A phenylalanine on a loop of the target, with a tryptophan on a nearby helix, marks this site on the chi subunit of Neisseria DNA polymerase III. Every structure and effect described here comes from computational prediction of the interface, with nothing measured.

The target sequence is: MPKVTFYTHVDQIPLFTCRLIVRAIRDGGRVLVWSDSFGQVQELDKTLWQYEAESFVPHEVWTTEYPMPTDMPVLLAAGERIPEIAENMTVLNLSDDFWNAAPVLPERILEIVGSSLEELAEARGRFAAYRKSGFHIEHHGMGGRG

The starting minibinder, 65 residues long, is: SLSPEEVDALFDEVVARLEKKGIYLTEVFKRILFKYLSEAKEIVVNEAFFQKIYNEYKKIQEAAQ

Predicted complex (target, then binder):
Amino acid sequence: MPKVTFYTHVDQIPLFTCRLIVRAIRDGGRVLVWSDSFGQVQELDKTLWQYEAESFVPHEVWTTEYPMPTDMPVLLAAGERIPEIAENMTVLNLSDDFWNAAPVLPERILEIVGSSLEELAEARGRFAAYRKSGFHIEHHGMGGRG
Amino acid sequence: SLSPEEVDALFDEVVARLEKKGIYLTEVFKRILFKYLSEAKEIVVNEAFFQKIYNEYKKIQEAAQ
């Protein structure tokens, strides 16, 4: 059963995402960052190399038409459909996709949500779906910390 | 950020230093190392830097087993 954490009212999504990635891989876990937008993936790819002096976070952009790379701790991807993933992954969701409907359920789902009314309303829809699926859910309002 | 010439020189230095210790990076890891050196805003070249590269490589190799 996945554990889900919602972070809402995040102001600087690229930087906050980078911090969450680093936290998530600390114990050798693998992370997929999933977006609706290839442009967001490109921006995050660059940000992840640059966001802190001397940071080195191994990662690749995954083109989901190709097999999932197995030797990177962090993958960044965008697409129309949720891809099949390896077991025991953490998914960091930047998209409107409902990860309770994924072909393979992640071990953990991290939901990063901005401050717009539209984003918050869409996130409430996912929250309700995850709750109905029986997932364990936590929520943190960031309030300018993100 | 580093010039292309500085990236090439530092990349070669990292690879050579690790090989001297018997550590041979995979081609996949060499690719991401090169991209990191090319994209990072600031790199401070010291012993901590080389140790960080080795530690990340070791984590990836251990996870692949």
């Amino acid at each position: 059963m996945p554990k889900v954490t919602f972070y809402t009212h995040v102001d600087q999504i690229p930087l906050f995402t980078c911090r969450l990635i680093v936290r998530a891989i600390r114990d050798g876990g693998r992370v997929l960052v999933w977006s609706d937008s290839f442009g967001q993936v490109q921006e995050l790819d660059k940000t992840l190399w640059q966001y802190e002096a001397e940071s080195f976070v191994p990662h690749e952009v995954w083109t989901t038409e190709y097999p999932m790379p197995t030797d990177m701790p962090v993958l960044l991807a965008a697409g129309e459909r949720i891809p099949e993933i390896a077991e025991n992954m953490t998914v960091l969701n930047l998209s409107d996709d409902f990860w309770n409907a994924a072909p393979v359920l992640p071990e953990r789902i991290l939901e990063i949500v901005g401050s717009s009314l539209e984003e918050l309303a869409e996130a409430r829809g996912r929250f309700a779906a995850y709750r109905k699926s029986g997932f364990h859910i936590e929520h943190h309002g960031m309030g300018g910390r993100g | 950020s580093l010039s292309p010439e500085e990236v090439d020189a530092l990349f070669d230095e990292v690879v050579a230093r690790l090989e001297k210790k018997g550590i041979y990076l995979t081609e996949v890891f060499k690719r991401i190392l090169f991209k990191y050196l090319s994209e990072a805003k600031e790199i401070v070249v010291n012993e901590a830097f080389f140790q960080k590269i080795y530690n990340e490589y070791k984590k990836i190799q251990e996870a692949a087993q």

That phenylalanine is target F56, and the tryptophan is target W49. The binder's second helix lies across both, forming salt bridges from R31 to target E60 and from K35 to target D45. Its third helix covers target F56, P58 and P73. All mutations are in the binder, and each mutant is compared with the parent, the best design so far.

Had the binder carried K41R, would it hold the target more firmly? No, the prediction is about the same, and the parent stays. The loop lysine rests against target Q50, while arginine only grazes target Q50 through A53. It keeps the charge but finds no firm partner.

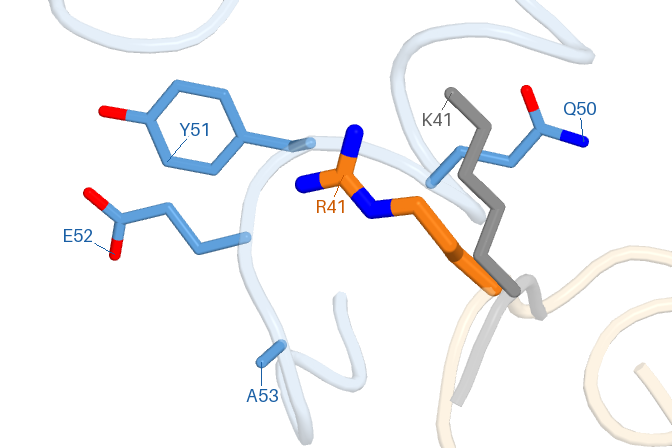
K41R beside target Q50, Y51, E52 and A53, with the old side chain gray, the new one orange and target residues blue. Only one of the repeated predictions is pictured each time, with dashes for its possible hydrogen bonds; the text follows the consensus of the predictions, so the two can differ.

Does I53L hurt binding? Yes, predicted binding suffers greatly. In the third helix, isoleucine meets target F56; with leucine, the binder cannot be placed reliably. The side chains are equal in size, so the position of the branch may matter.

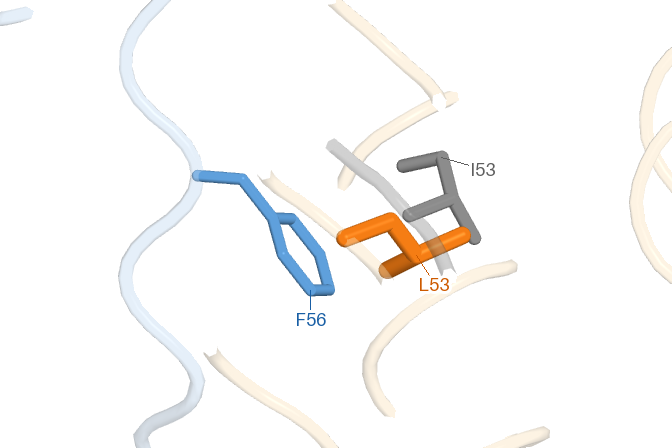
I53L with target F56.

In what direction, if any, does V28S move binding? Upward, in the model, making this the new parent. Valine in the second helix only brushes target E60, D71 and M72, whereas serine hydrogen-bonds to target D71. A small hydroxyl probably suits this acidic edge better than a nonpolar group.

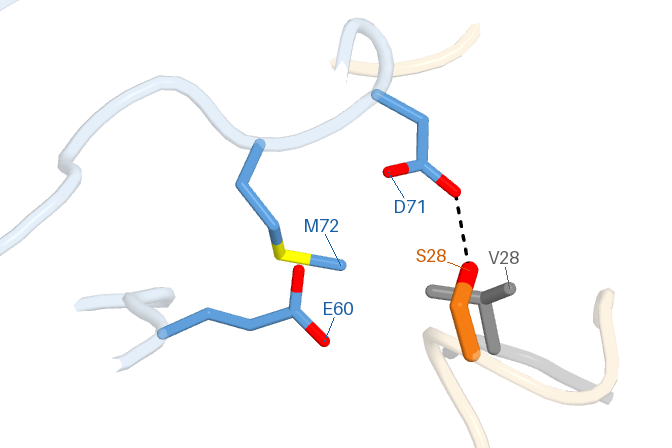
V28S near target E60, D71 and M72.

Do A40Q and V44E together improve or spoil binding? They are predicted to spoil it badly. In the loop, alanine 40 skims target W49 and Q50, and glutamine makes a hydrogen bond to the backbone of target W49. Position 44 loses a faint touch with target E54. Charge repulsion or a disturbed loop could outweigh the new bond, but the mutations cannot be separated.

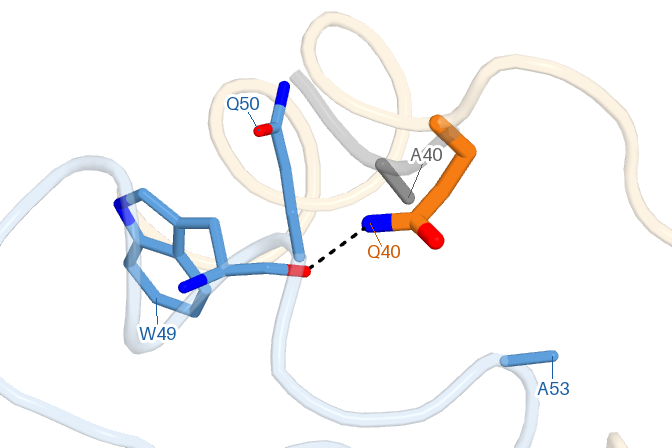
A40Q with target W49, Q50 and A53.

With S28G, I32V and I60V, would the grip be firmer? No, it is predicted to weaken. Glycine gives up the hydrogen bond to target D71. Valine 32 keeps target W49, P58 and M72 and adds F56, while valine 60 stays against target P58 and P73. The lost bond is a plausible cause, though it is not isolated.

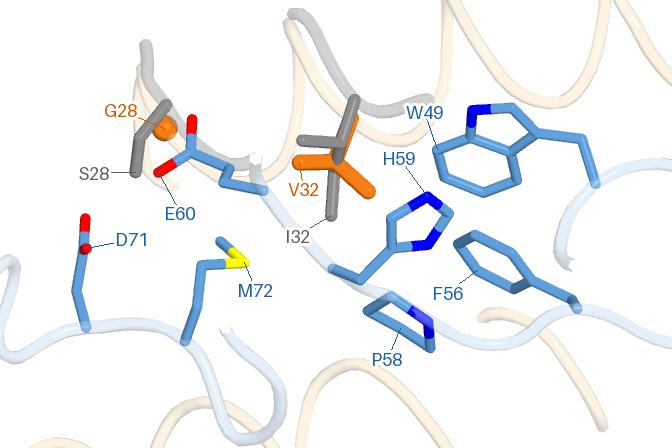
I32V and S28G among target W49, F56, P58, M72 and D71.

Is binding harmed by S1Q, K52M and E56A? No, the model says they help, and all are carried forward. Position 1 makes no lasting contact. In the third helix, methionine 52 trades lysine's hydrogen bond to the backbone of target E54 for side-chain contact there, and still meets target F56. Alanine 56 touches target F56 and P58, as glutamate did. Removing charges from around the aromatic ring may explain the gain.

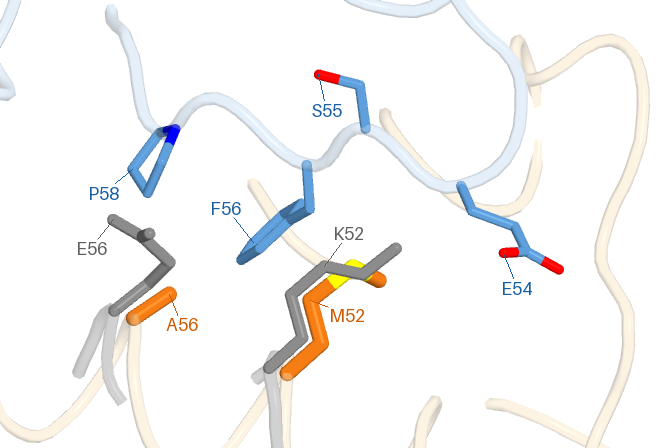
K52M and E56A beside target E54, S55, F56 and P58.

Which way do D12N and I32V shift binding? Up, by prediction, and the mutant becomes the parent. Position 12, in the first helix, stays off the interface, and valine 32 meets the same target W49, P58 and M72 as isoleucine. The contacts do not explain the improvement.

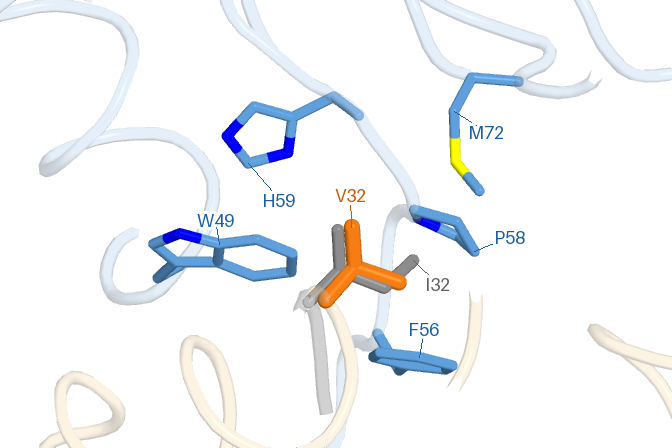
I32V among target W49, F56, P58 and M72.

Are V32D, M52E and I60Q good or bad for binding? Very bad, in the prediction. Aspartate 32 sits against target W49 and F56 and bonds to the backbone of target H59. Glutamate replaces methionine beside target F56, and glutamine 60 leaves target P58 and P73 for a backbone hydrogen bond to D71. Binder K35 also loses its salt bridge. The new bonds probably cannot repay the cost of pressing polar groups onto a nonpolar surface.

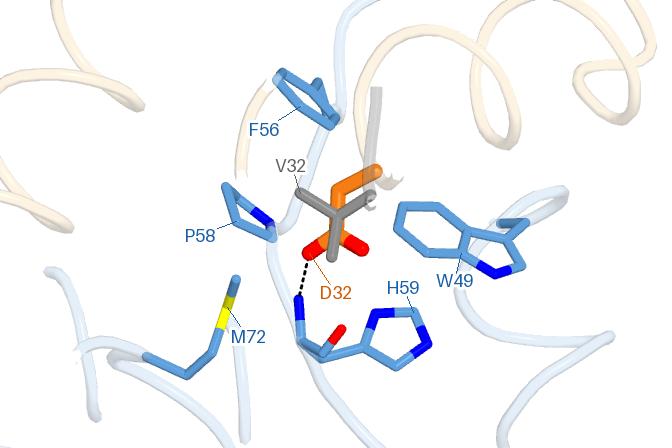
V32D among target W49, F56, P58, H59 and M72.

Would K35R, E39D and I60L give a tighter hold? No, the computed hold is far looser. Arginine 35 preserves the salt bridge to target D45 and the contact with W49. Aspartate 39 likewise keeps target W49 and the backbone hydrogen bond to Q50. Leucine 60 shifts from target P58 to M72 while retaining P73. Conservative chemistry evidently need not preserve fit, though no single mutation can be blamed.

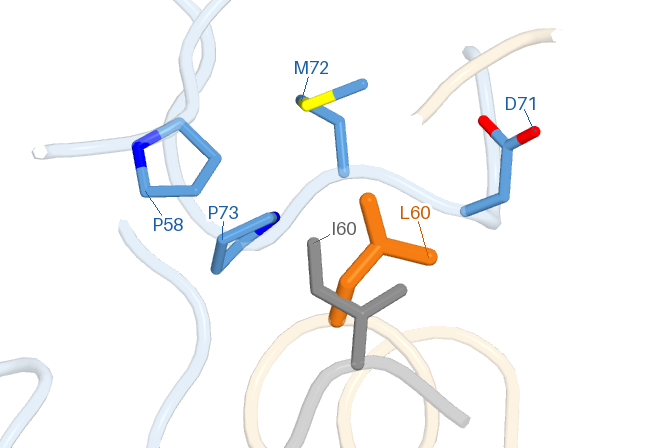
I60L near target P58, D71, M72 and P73.

Do E39Q and A40V cost any binding? Yes, predicted binding falls. Glutamine keeps glutamate's contacts with target W49 and Q50, while valine loses alanine's light touch on them. The missing charge or a branched residue in the loop could be responsible; the contacts say little.

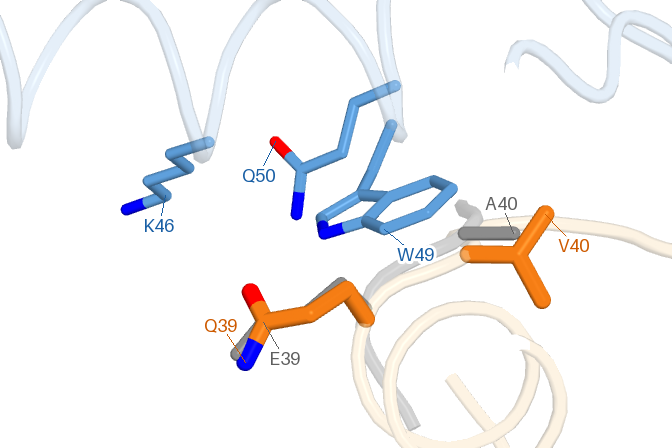
E39Q and A40V by target K46, W49 and Q50.

Where do I23L, K35R and N55D take binding? Higher, in the model, and this is the new parent. Positions 23 and 55 have no steady target partner, and arginine 35 engages target D45 and W49 just as lysine did. Elsewhere, binder A63 settles against target R30, D71 and M72, while binder F29, V32 and I60 lose target F56, W49 and P73, respectively. This apparent reseating may matter more than any one side chain.

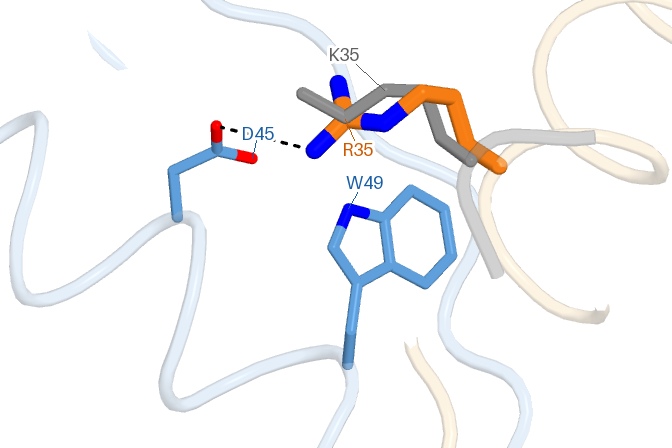
K35R with target D45 and W49.

Do R31Y, A56L and K59L help or hinder? They are predicted to hinder severely. Tyrosine forfeits arginine's salt bridge to target E60. Leucine 59 exchanges a hydrogen bond to the backbone of target I25 for contact with P58. Leucine 56 still meets target F56 and P58, but binder I53 loses target F56. Lost polar anchors and crowding are both plausible causes.

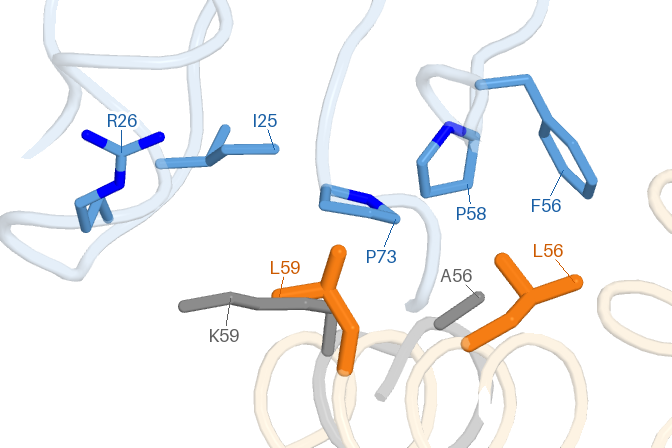
K59L and A56L near target I25, R26, F56, P58 and P73.

Had the binder carried Y36R, I53F and A63Y, would it bind more firmly? No, far less firmly, by prediction. Arginine 36 keeps tyrosine's partners, target W49 and F56, and adds hydrogen bonds to the backbone of target E52, A53 and S55. Phenylalanine 53 still meets target F56. Tyrosine 63 keeps target R30 and P73 and reaches G29, but loses D71 and M72. Extra bulk and the loss of the ring at 36 may outweigh the added bonds.

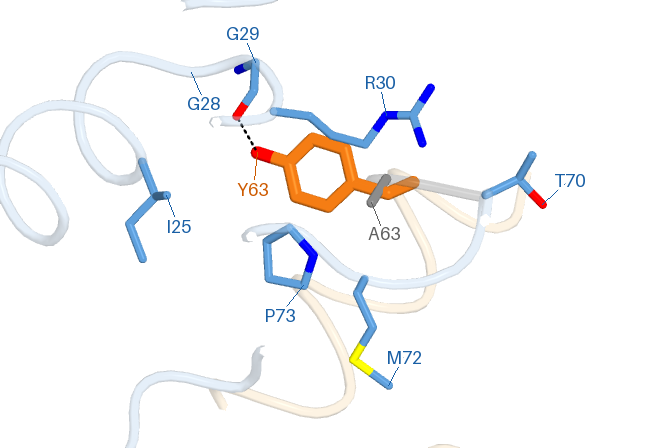
A63Y near target G29, R30, M72 and P73.

Does I60L by itself hurt binding? Yes, modelled binding declines. Isoleucine in the third helix rests against target P58, whereas leucine meets target P73 instead. With both equally nonpolar, shape is the likely difference, and this mutation may have contributed to the earlier loss alongside K35R and E39D.

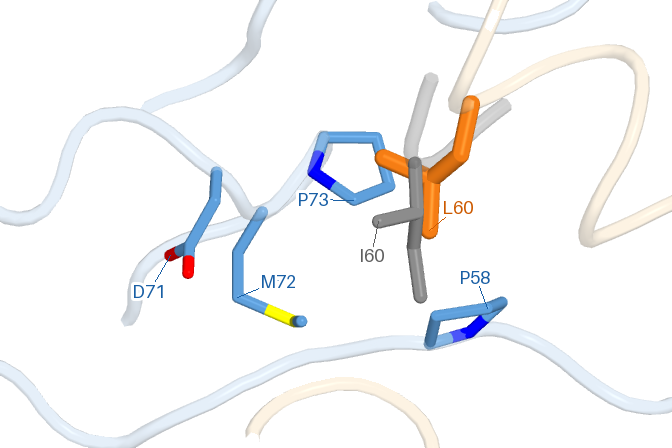
I60L with target P58, D71, M72 and P73.

In what direction do A40G, A56L and I60E move binding? Steeply downward, in the prediction. Glycine 40 skims target W49 as alanine did. Leucine 56 swaps target F56 for P73, and glutamate 60 leaves target P58 for R30 and P73. The hydrogen bond to target D71 passes from binder S28 to T26, suggesting that added bulk or charge displaces the binder.

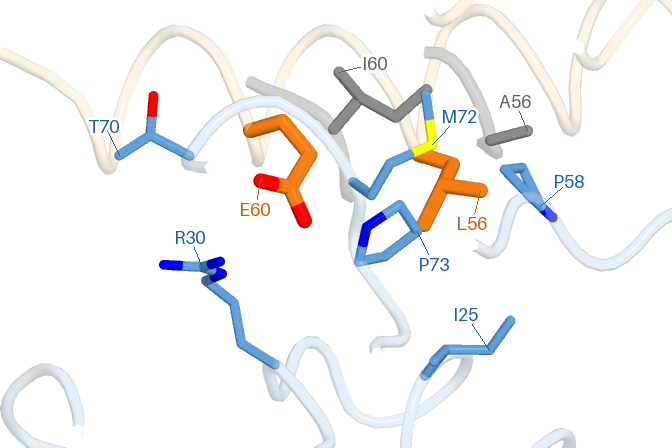
I60E and A56L near target R30, P58 and P73, with the old binder laid onto the new pose.

Does A64H improve or spoil binding? It is predicted to spoil it. Near the end of the third helix, histidine keeps alanine's contact with target D71 and adds a hydrogen bond to the backbone of target T70. However, binder A63 loses target R30, D71 and M72, even as contacts return elsewhere. The larger side chain probably lifts the helix tip.

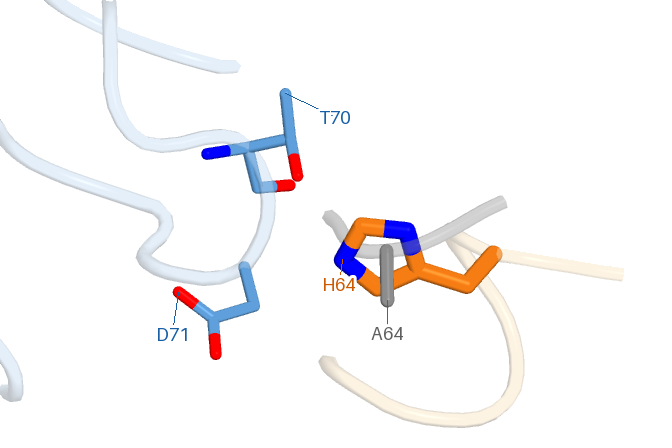
A64H beside target T70 and D71.

Would D8E make the hold firmer? No, it is computed to be about as firm as before, and the parent stays. Neither acidic side chain in the first helix makes steady contact with the target.

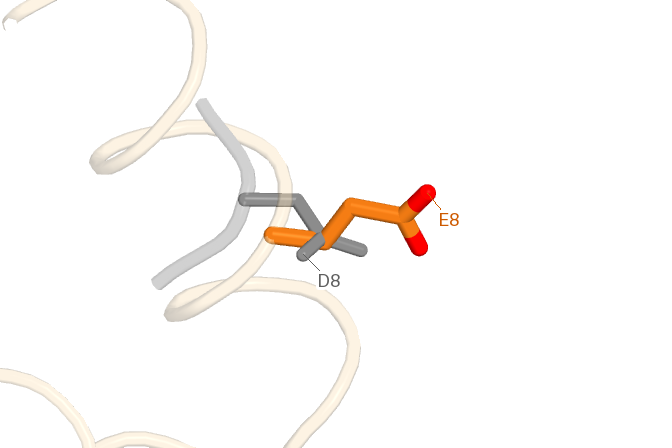
D8E, with no target residue close enough to be drawn.

The best design carries S1Q, D12N, I23L, V28S, I32V, K35R, K52M, N55D and E56A. It is predicted to bind far better than the start, with a confidently modelled interface.

Its sequence is: QLSPEEVDALFNEVVARLEKKGLYLTESFKRVLFRYLSEAKEIVVNEAFFQMIYDAYKKIQEAAQ

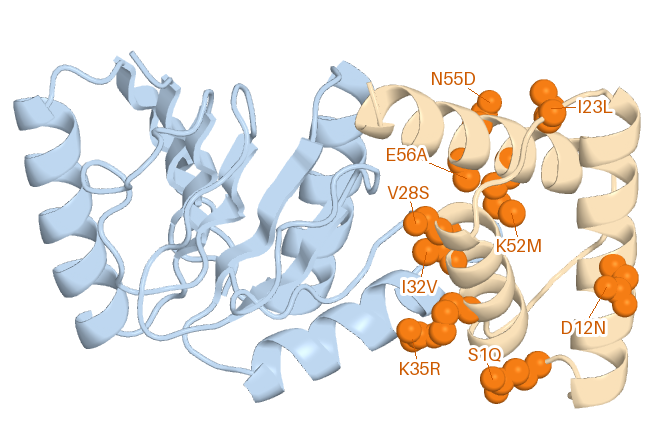
The final complex, with the target pale blue, the binder pale orange and side chains that differ from the start as orange spheres.

The predictions favor a close-fitting, largely nonpolar cover for target W49, F56, P58 and M72, supplied by binder V32, Y36, M52, I53, A56 and I60. Isoleucine is preferred to leucine at both 53 and 60. Around that core, they favor serine at 28 for target D71, and keeping positive side chains at 31 and 35 for target E60 and D45. The best design also retains binder E39 against target W49 and Q50, and binder K59 bonded to the backbone of target I25.

The predictions argue against charged or polar replacements at 32 and 60, and against enlarging the alanines at 40, 56, 63 and 64, although of those alanines only 64 is tested alone. An extra hydrogen bond appears to be a poor trade when it disturbs the fit of the helices.